A minibinder against a Bacillales N-acetyltransferase domain-containing protein

The target was an N-acetyltransferase domain-containing protein from Bacillales.

Target sequence: MFVMTVNDKVSLQLLEPQHAAALFAIVDREREYLRQWLGWLDNTRSVQTQALFLFTALKQFAEGKGLTTGILYEDELCGTASINSYDPITKTATLGYWLSESHTGKGIATDVVRALMDYCFFERGMEVVEIRAAVGNIKSRAIAERLGFALQGTAHNAENLYGRWVDHAVYQMTRKAYNHN

Starting binder sequence: SFEDLLERVKALKKKAKENNKNPFFLEQLDILEELIESYMEAEEDDDSSSDDDDGKDVSSSDDEDVDWFENLIDDVEEFVDSPNDSPFFPFI

Computed backbone of the complex, before any changes:
Amino acid sequence: MFVMTVNDKVSLQLLEPQHAAALFAIVDREREYLRQWLGWLDNTRSVQTQALFLFTALKQFAEGKGLTTGILYEDELCGTASINSYDPITKTATLGYWLSESHTGKGIATDVVRALMDYCFFERGMEVVEIRAAVGNIKSRAIAERLGFALQGTAHNAENLYGRWVDHAVYQMTRKAYNHN
Amino acid sequence: SFEDLLERVKALKKKAKENNKNPFFLEQLDILEELIESYMEAEEDDDSSSDDDDGKDVSSSDDEDVDWFENLIDDVEEFVDSPNDSPFFPFI
């Protein structure tokens, strides 16, 4: 359907409401794992709530406010990757992503973030790509560090995860830095 | 009925605003309202062009659609009443 090729094993599929059942199956199966760092698990209670999210994401895509994709590894849905926002003043795109636990450790997220950077810088004309991760989310932080993002600082009490306030490490890549490698 | 579900969504939108739910969730409620309205319009067109009454078994698409939305609205209502206001961000 509507896919962006990342490499010979990985692609990004524009998520539509018809994908809600497949996506919810992963979310529900791995709820306790994903809940550690994602604040929306308790609100995603059914295929119907997943579908409502995907309708909303498509509307935001149509308005030029975001992009929500499913990560396919060898044609199997294994997570999501998104551009959560475009800031038109700073020309900053903020990314989000998660993987099924069964698909971690394969370099998938690293390859996906690189592809989204290419898209943001060269298709969308962004100047900055940003990743925010809870300071304790070592796996997510490792992706940004591996790709050469610069740690800008820490946002204090940036997110409330089920009653627990977490700080975010804020990572940025500039188009200038990215063009040099 | 879809009319009853629409009234529930309108009430939930009011309550969500009073509870200061985030803008993304408020947009989800607007979309939910619009989806129900579009199904009501489709139901009206089907009635005008169809000779079916509800003589079919339980597999009528309208009954399934109403159940589908009712389950969704039940889930949404729990979130409106919850102190949790985390947006849907797919981020690890």

All structures and effects on binding described here were computed, and none has been tested by experiment.

The first round introduced Asn71Lys/Ser86Pro, which gave a better predicted binder than the starting design. In the binder's third helix, Asn71 had only grazed the target's Gln48, whereas the longer lysine lay against it. In the binder's C-terminal loop, Ser86 had hydrogen-bonded to the backbone of the target's Gly39. Proline gave up that bond but rested on Gly39, Trp40 and Asn43, and its ring may have stiffened the loop. Either mutation could have supplied the gain, and both were carried forward as the running best.

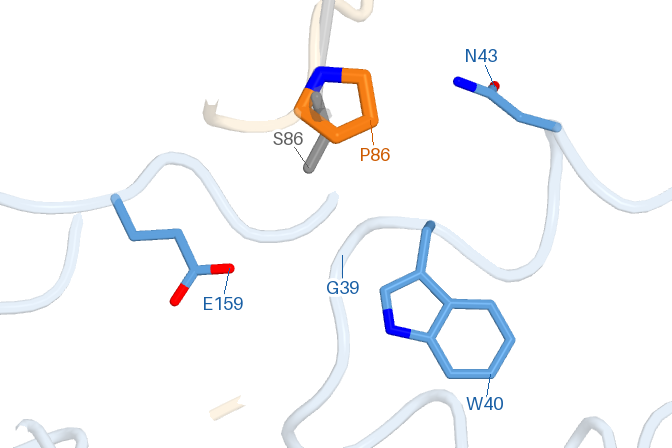
Ser86Pro near the target's Gly39, Trp40 and Asn43, with the old side chain gray, the new one orange and target residues blue. Here and below, any dashes link polar atoms that lie close in one sampled model; a bond that most other predictions lack is treated as absent in the text.

Round 2 tried Phe24Asn/Phe91Asn, which was predicted to destabilize the complex. Phe24, in the binder's second helix, had covered the target's Phe53, Thr56 and Gln60, while Phe91, in the loop, had lain against Trp40, Phe53, Gly96 and Trp98. Asn24 found no lasting partner, Asn91 only brushed the target's Asn84, and the binder shifted its position. Small polar amides probably could not replace both rings on these partly aromatic surfaces, and the pair was dropped.

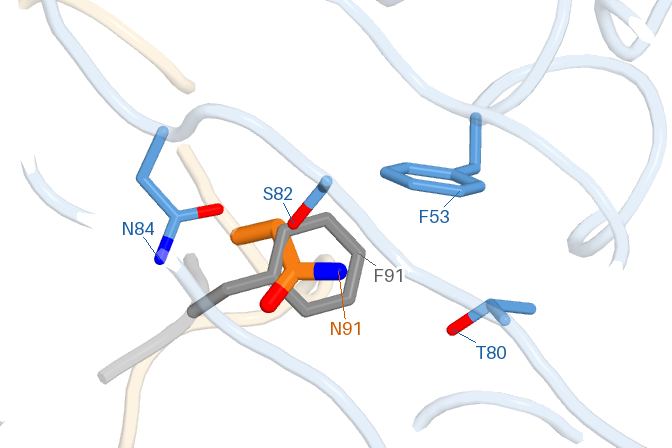
Phe91Asn with the target's Phe53, Thr80, Ser82 and Asn84, the old binder superimposed on the new pose.

With Glu27Thr/Phe79Tyr, round 3 produced a poorer predicted binder, and neither mutation was kept. Glu27, in the second helix, had formed a salt bridge with the target's Lys59, hydrogen-bonded to Gln60 and touched Thr56, although it also lay near the like-charged Glu63. The short, neutral threonine retained only a contact with Lys59. In the third helix, Tyr79 met the target's Asn43 just as phenylalanine had, so the lost polar interactions were the likelier cause.

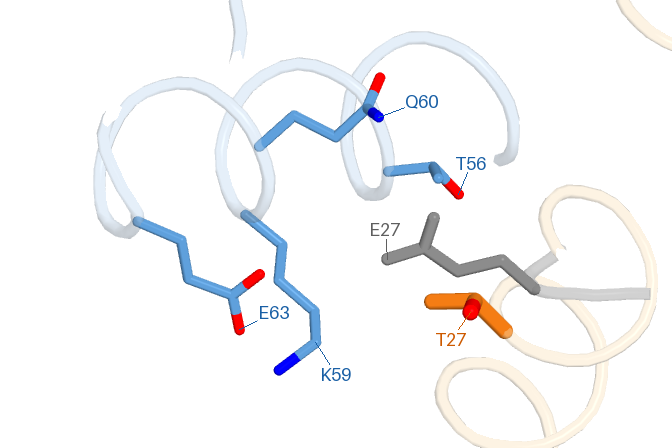
Glu27Thr beside the target's Thr56, Lys59, Gln60 and Glu63.

In round 4, Ile31Val/Leu35Glu left predicted binding about the same. Both positions lay in the second helix. Ile31 had contacted the target's Leu52, Thr56 and Lys59, and valine, still branched and nonpolar, contacted Leu52, Phe55 and Thr56. Glu35 leaned on the target's Phe55 as leucine had, presumably through the hydrocarbon part of its side chain. The binder's Glu34 also gained a salt bridge to the target's Lys59, but with no net benefit the running best stood.

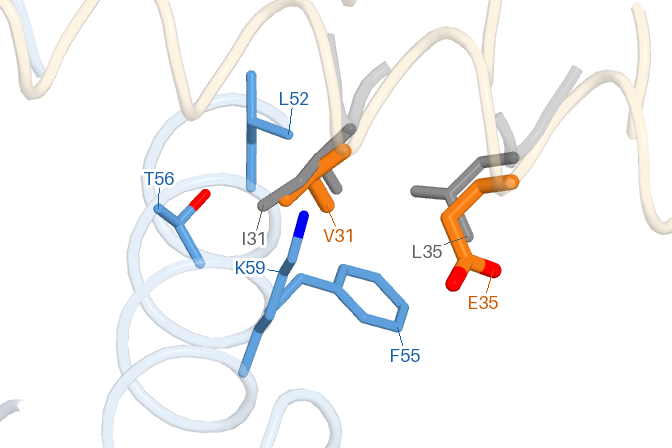
Ile31Val/Leu35Glu against the target's Leu52, Phe55, Thr56 and Lys59.

Phe24Ser/Glu78Asp, in round 5, was computed to be roughly neutral and was not adopted. Serine lost the hold that Phe24 had on the target's Phe53, Thr56 and Gln60, while Asp78, in the third helix, preserved the salt bridge to the target's Arg45 and packed against that residue. The binder's loop residue Phe88 also picked up the target's Thr56 and Ala57, which may have compensated for the missing ring.

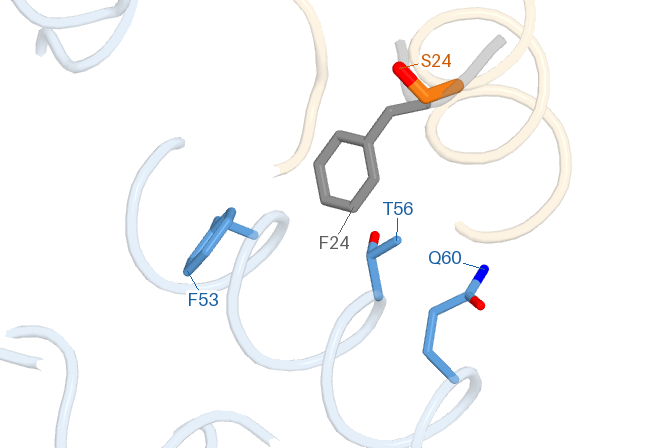
Phe24Ser with the target's Phe53, Thr56 and Gln60.

Round 6 brought Phe79Ile/Ile92Phe, a combination predicted to boost binding. Ile92, the binder's last residue, had only skimmed the target. Phenylalanine settled into a largely nonpolar pocket lined by the target's Leu95, Gly96, Tyr97, Val113, Ile131, Ala133, Ser140 and Ile143, and its backbone hydrogen-bonded to the Arg132 backbone and to Asn137 and Ser140. In the third helix, Ile79 kept the contact with the target's Asn43 and added Arg45. Burial of the terminal ring was the most plausible source of the gain, though it was not tested alone. Both mutations entered the running best.

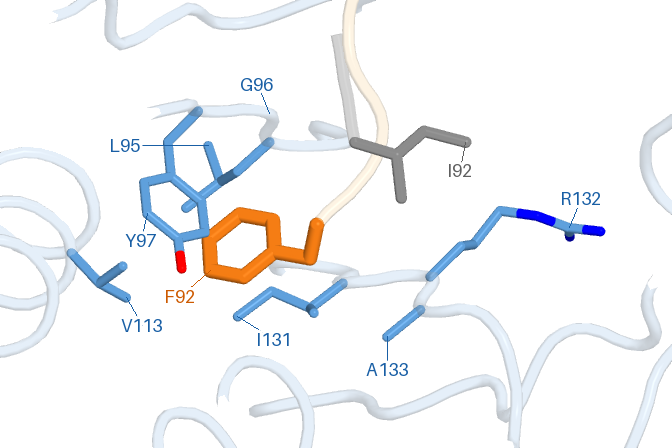
Ile92Phe among the target's Leu95, Gly96, Tyr97, Val113, Ile131, Arg132 and Ala133.

Round 7 tested Asp62Ile/Phe89Pro and found little change in predicted binding. Position 62, in the third helix, made no persistent contact with the target as either residue. In the loop, Phe89 had rested on the target's Asn84, whereas proline lay on Phe53. The binder's Pro90 gained the target's Trp40, but Phe92 lost part of its grip on the pocket. These shifts may have offset each other, and the pair was set aside.

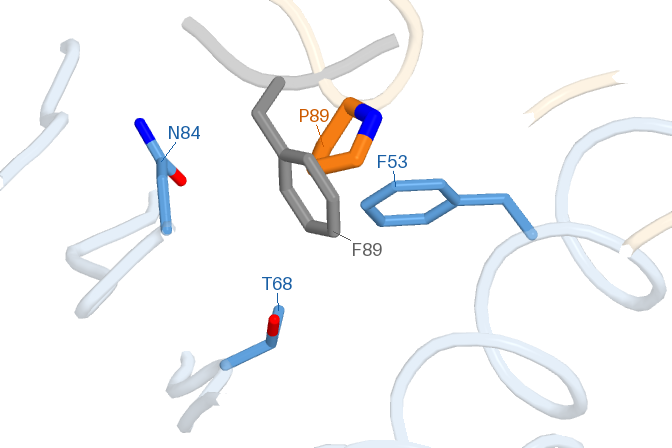
Phe89Pro with the target's Phe53, Thr68 and Asn84.

The loop mutations Phe89Pro/Phe91Asn of round 8 were predicted to bind about as well as the running best, which remained in place. Pro89 stayed on the target's Asn84. Phe91, which in the running best now lay against the target's Arg132, Glu159 and His168, became an asparagine hydrogen-bonded to Asn84. Unlike in round 2, the amide had a polar partner, perhaps making up for the lost ring and for some loosening of the binder's Phe92.

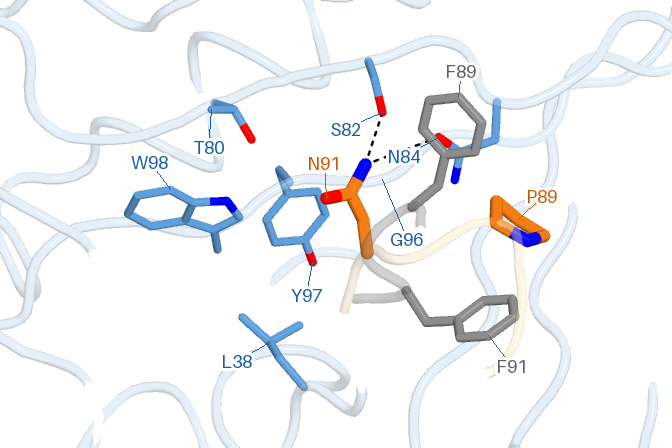
Phe89Pro/Phe91Asn near the target's Leu38, Thr80, Ser82, Asn84 and Trp98.

In round 9, Trp68Phe/Pro90Asp was computed to be neither favorable nor unfavorable, and was not retained. Trp68, in the third helix, had spanned the target's Gln48 and Ala51, and the smaller ring reached only Gln48. In the loop, Asp90 preserved proline's contacts with the target's Gly96, Tyr97 and Trp98 and its backbone hydrogen bond to Asn84. It also touched Leu38 and hydrogen-bonded to Trp40 and Thr80, but the cost of taking a carboxylate out of water may have cancelled these gains.

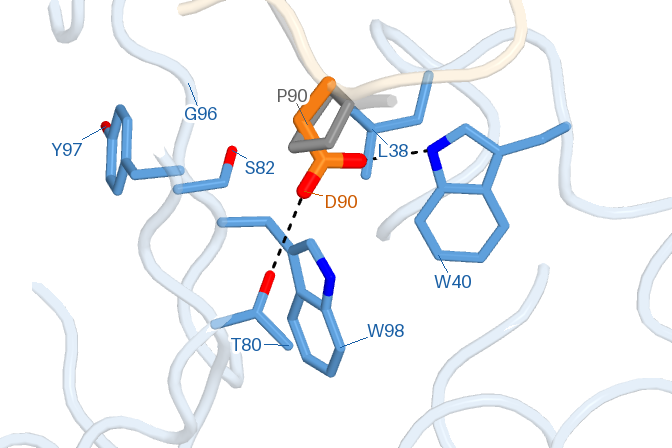
Pro90Asp among the target's Leu38, Trp40, Thr80, Gly96, Tyr97 and Trp98.

Round 10 combined Phe24Asn/Trp68Phe, and the design was predicted to bind worse. Phe68 here maintained tryptophan's contacts with the target's Gln48 and Ala51, but Asn24 again let go of Phe53, Thr56 and Gln60. Further along the second helix, the binder's Glu27 lost the target's Thr56 and Gln60, and Gln28 lost Leu52. The damage therefore seemed to center on that helix, and the pair was discarded.

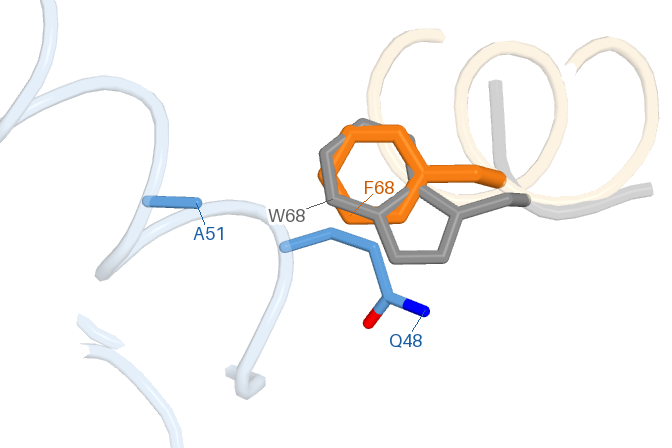
Trp68Phe beside the target's Gln48 and Ala51.

Ile31Trp/Phe92Leu followed in round 11 and was predicted to diminish binding, so the running best was unchanged. Trp31 contacted the target's Phe55, Thr56 and Lys59 but lacked isoleucine's contact with Leu52. Leu92 lay against the target's Leu38, Tyr97 and Trp98 instead of filling the pocket, and kept only the backbone hydrogen bond to Asn137. Together with the loose fit of the original isoleucine, this suggested that the pocket suited an aromatic ring better than a branched aliphatic chain.

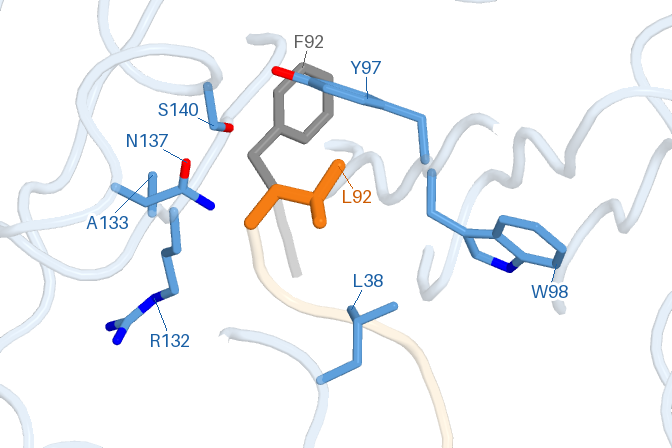
Phe92Leu with the target's Leu38, Tyr97, Trp98, Arg132, Ala133, Asn137 and Ser140.

Round 12, Leu32Arg/Leu72Phe, gave a far poorer predicted binder and was rejected. Leu32, in the second helix, had made only glancing contact with the target's Leu52, while Leu72, in the third, had fitted against Gln48, Thr49 and Leu52. The variant could not be placed reliably on the target, so its contacts were unknown. A charge and a bulkier ring near the same nonpolar patch may have disturbed the interface or the packing of the binder's own helices.

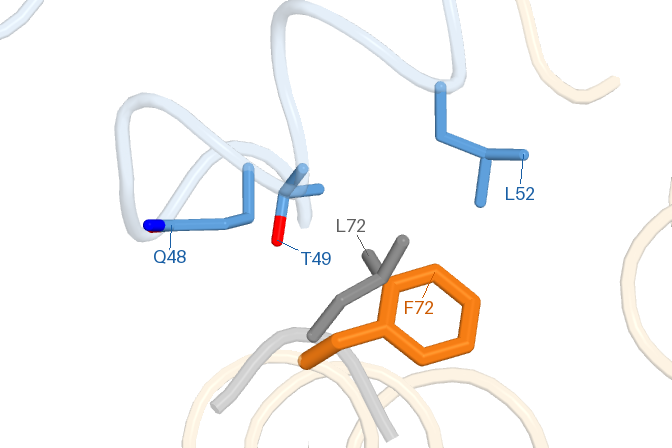
Leu72Phe with the target's Gln48, Thr49 and Leu52.

In round 13, Trp68Thr/Phe89Ser was computed to be unfavorable and went no further. Threonine scarcely reached the target's Gln48 and lost Ala51, and the binder's neighboring Lys71 also came away from Gln48. Ser89 remained on the target's Asn84 and added a hydrogen bond to it. Threonine was probably too small to stand in for an aromatic ring, although the polar residue at position 89 may have contributed.

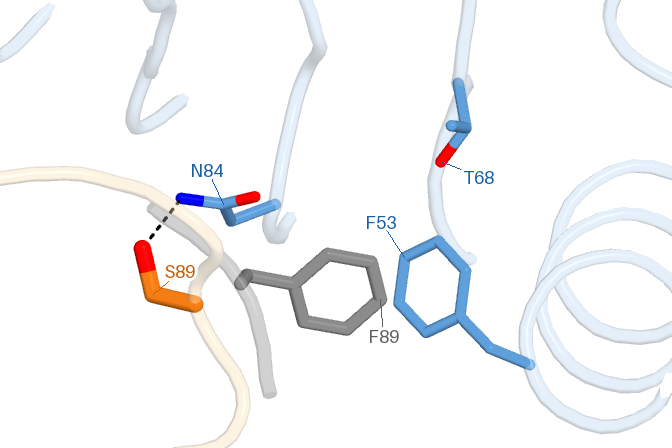
Phe89Ser with the target's Phe53, Thr68 and Asn84.

Leu32Ala/Lys71Phe, in round 14, made no appreciable difference to predicted binding and was not carried forward. Ala32 sat against the target's Leu52, which leucine had only grazed, and Phe71 lay on Gln48 as lysine had. Position 32 apparently did not need a large side chain, and the contact at position 71 did not seem to depend on a positive charge.

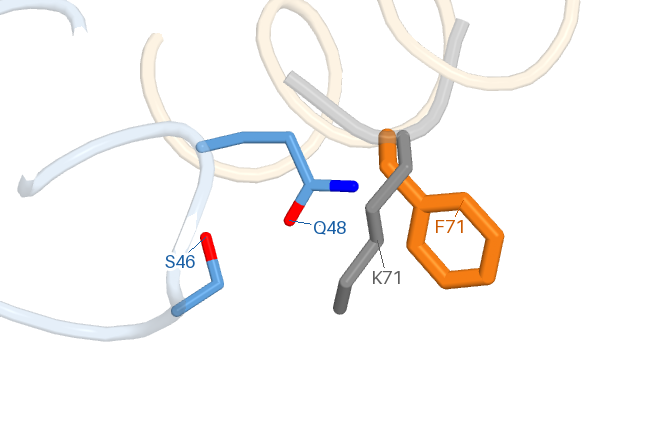
Lys71Phe beside the target's Ser46 and Gln48.

Round 15 paired Phe24Val/Leu32Glu, which was predicted to destabilize the complex severely. Valine failed to hold the target's Phe53, Thr56 and Gln60, and the distant Phe92 of the binder lost Leu95 and Ala133 in the target's pocket. Glu32, like leucine, hardly met the target's Leu52. Since removal of Phe24 had been tolerated once, a charge at a position possibly buried within the binder may have deepened the loss. The running best stood.

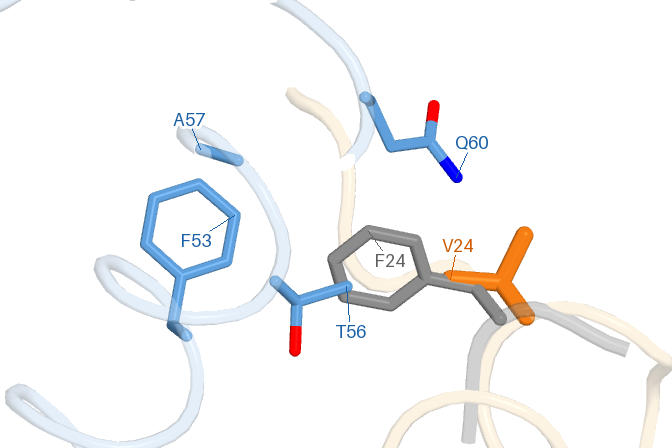
Phe24Val with the target's Phe53, Thr56, Ala57 and Gln60.

The Leu32Gln/Phe89His variant of round 16 was predicted to bind worse and was also dropped. Gln32 remained at the fringe of the target's Leu52, and His89 rested on Asn84 as phenylalanine had, so the contacts did not explain the result. It did fit a pattern in which alanine was tolerated at position 32, while every polar or charged replacement accompanied a loss.

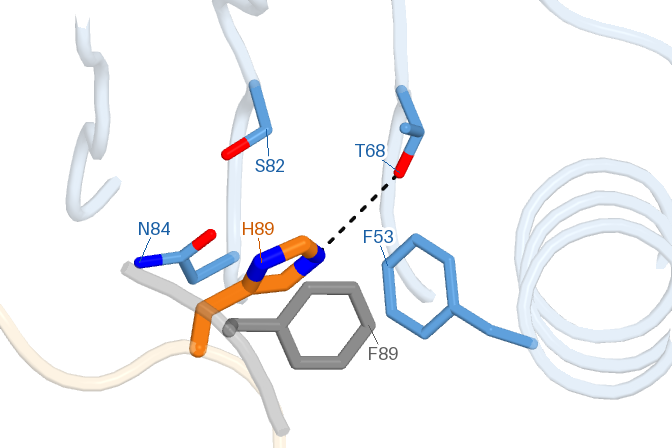
Phe89His with the target's Phe53, Thr68, Ser82 and Asn84.

In round 17, Glu27Thr/Leu35Tyr was computed to be strongly unfavorable and was not kept. Threonine again forfeited the salt bridge to the target's Lys59 and the hydrogen bond to Gln60, now only brushing Thr56 and Gln60. Tyr35 stayed on the target's Phe55, but the binder's Phe92 lost part of its pocket. The echo of round 3 supported a role for Glu27, though the bulkier tyrosine may have added to the penalty.

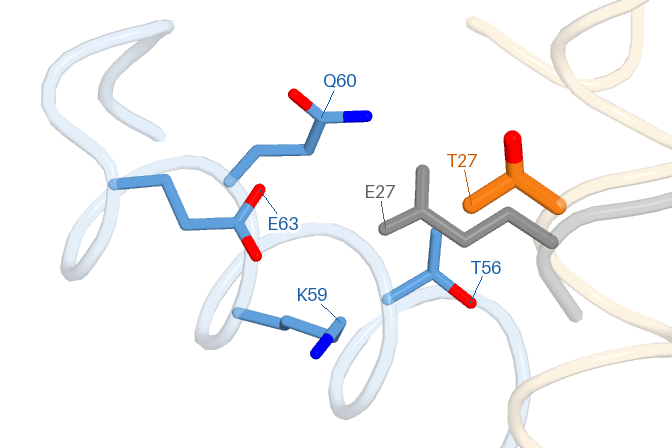
Glu27Thr near the target's Thr56, Lys59, Gln60 and Glu63.

Round 18 introduced Leu72Tyr/Phe91Ile, which was predicted to diminish binding sharply. Tyr72 kept the target's Gln48 but lost Thr49 and Leu52, and the binder's Asp75 gained a hydrogen bond to Thr49 while leaving Arg45. Ile91 retained only the target's His168, losing Arg132 and Glu159. Because Phe91 had been replaceable in round 8, and both aromatic substitutions at position 72 accompanied large losses, a poor fit there was the likelier explanation. The pair was rejected.

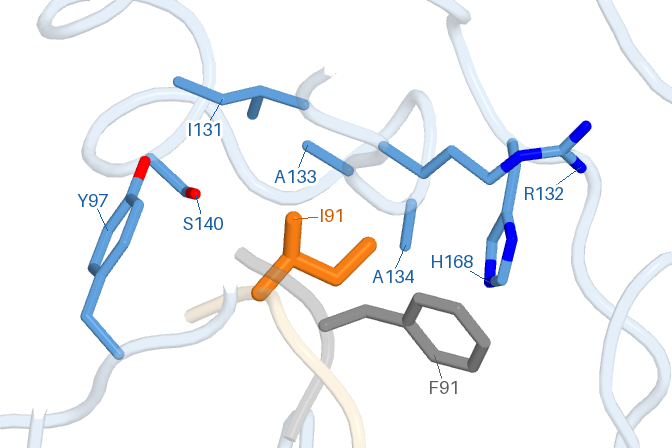
Phe91Ile with the target's Tyr97, Ile131, Arg132, Ala133, Ser140 and His168.

The best design overall was that of round 6, carrying Asn71Lys/Phe79Ile/Ser86Pro/Ile92Phe. It was a far better predicted binder than the starting design, and its interface was modeled with confidence.

Final binder sequence: SFEDLLERVKALKKKAKENNKNPFFLEQLDILEELIESYMEAEEDDDSSSDDDDGKDVSSSDDEDVDWFEKLIDDVEEIVDSPNDPPFFPFF

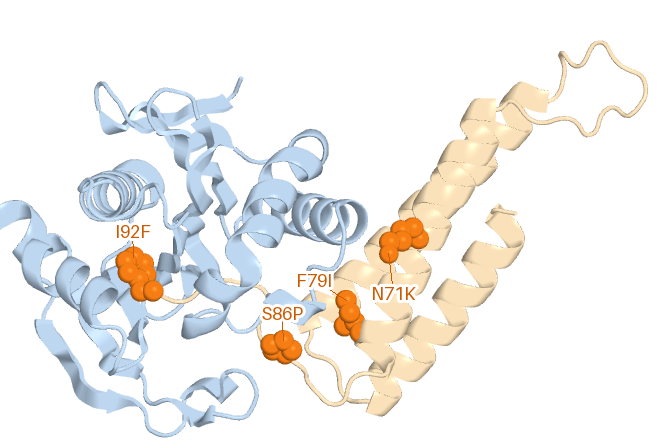
The final complex, with the target pale blue, the binder pale orange and the side chains that differ from the start as orange spheres.

For this target, the predictions favored two helices lying on the surface from its Arg45 to Gln60, together with a loop ending in its pocket around Leu95, Tyr97, Ile131 and Ile143. That pocket was best served by phenylalanine at binder position 92, with the backbone free to hydrogen-bond. On the helices, the models favored glutamate at 27 facing the target's Lys59 and Gln60, a branched nonpolar residue at 31 and leucine at 72 against its Leu52, an aromatic ring at 68 by its Gln48, and an acidic residue at 78 for its Arg45. Phenylalanine at 24, over the target's Phe53, was the safer choice, though not indispensable. Lys71, Ile79 and Pro86 of the binder came with the predicted gains, while loop positions 89 to 91 accepted some substitutions without benefit.

The predictions argued against polar or charged residues at binder position 32, aromatic rings at 72, threonine at 27 or 68, and aliphatic side chains at 92. Because mutations always came in pairs, each of these preferences remained an inference, firmest where it recurred with different partners.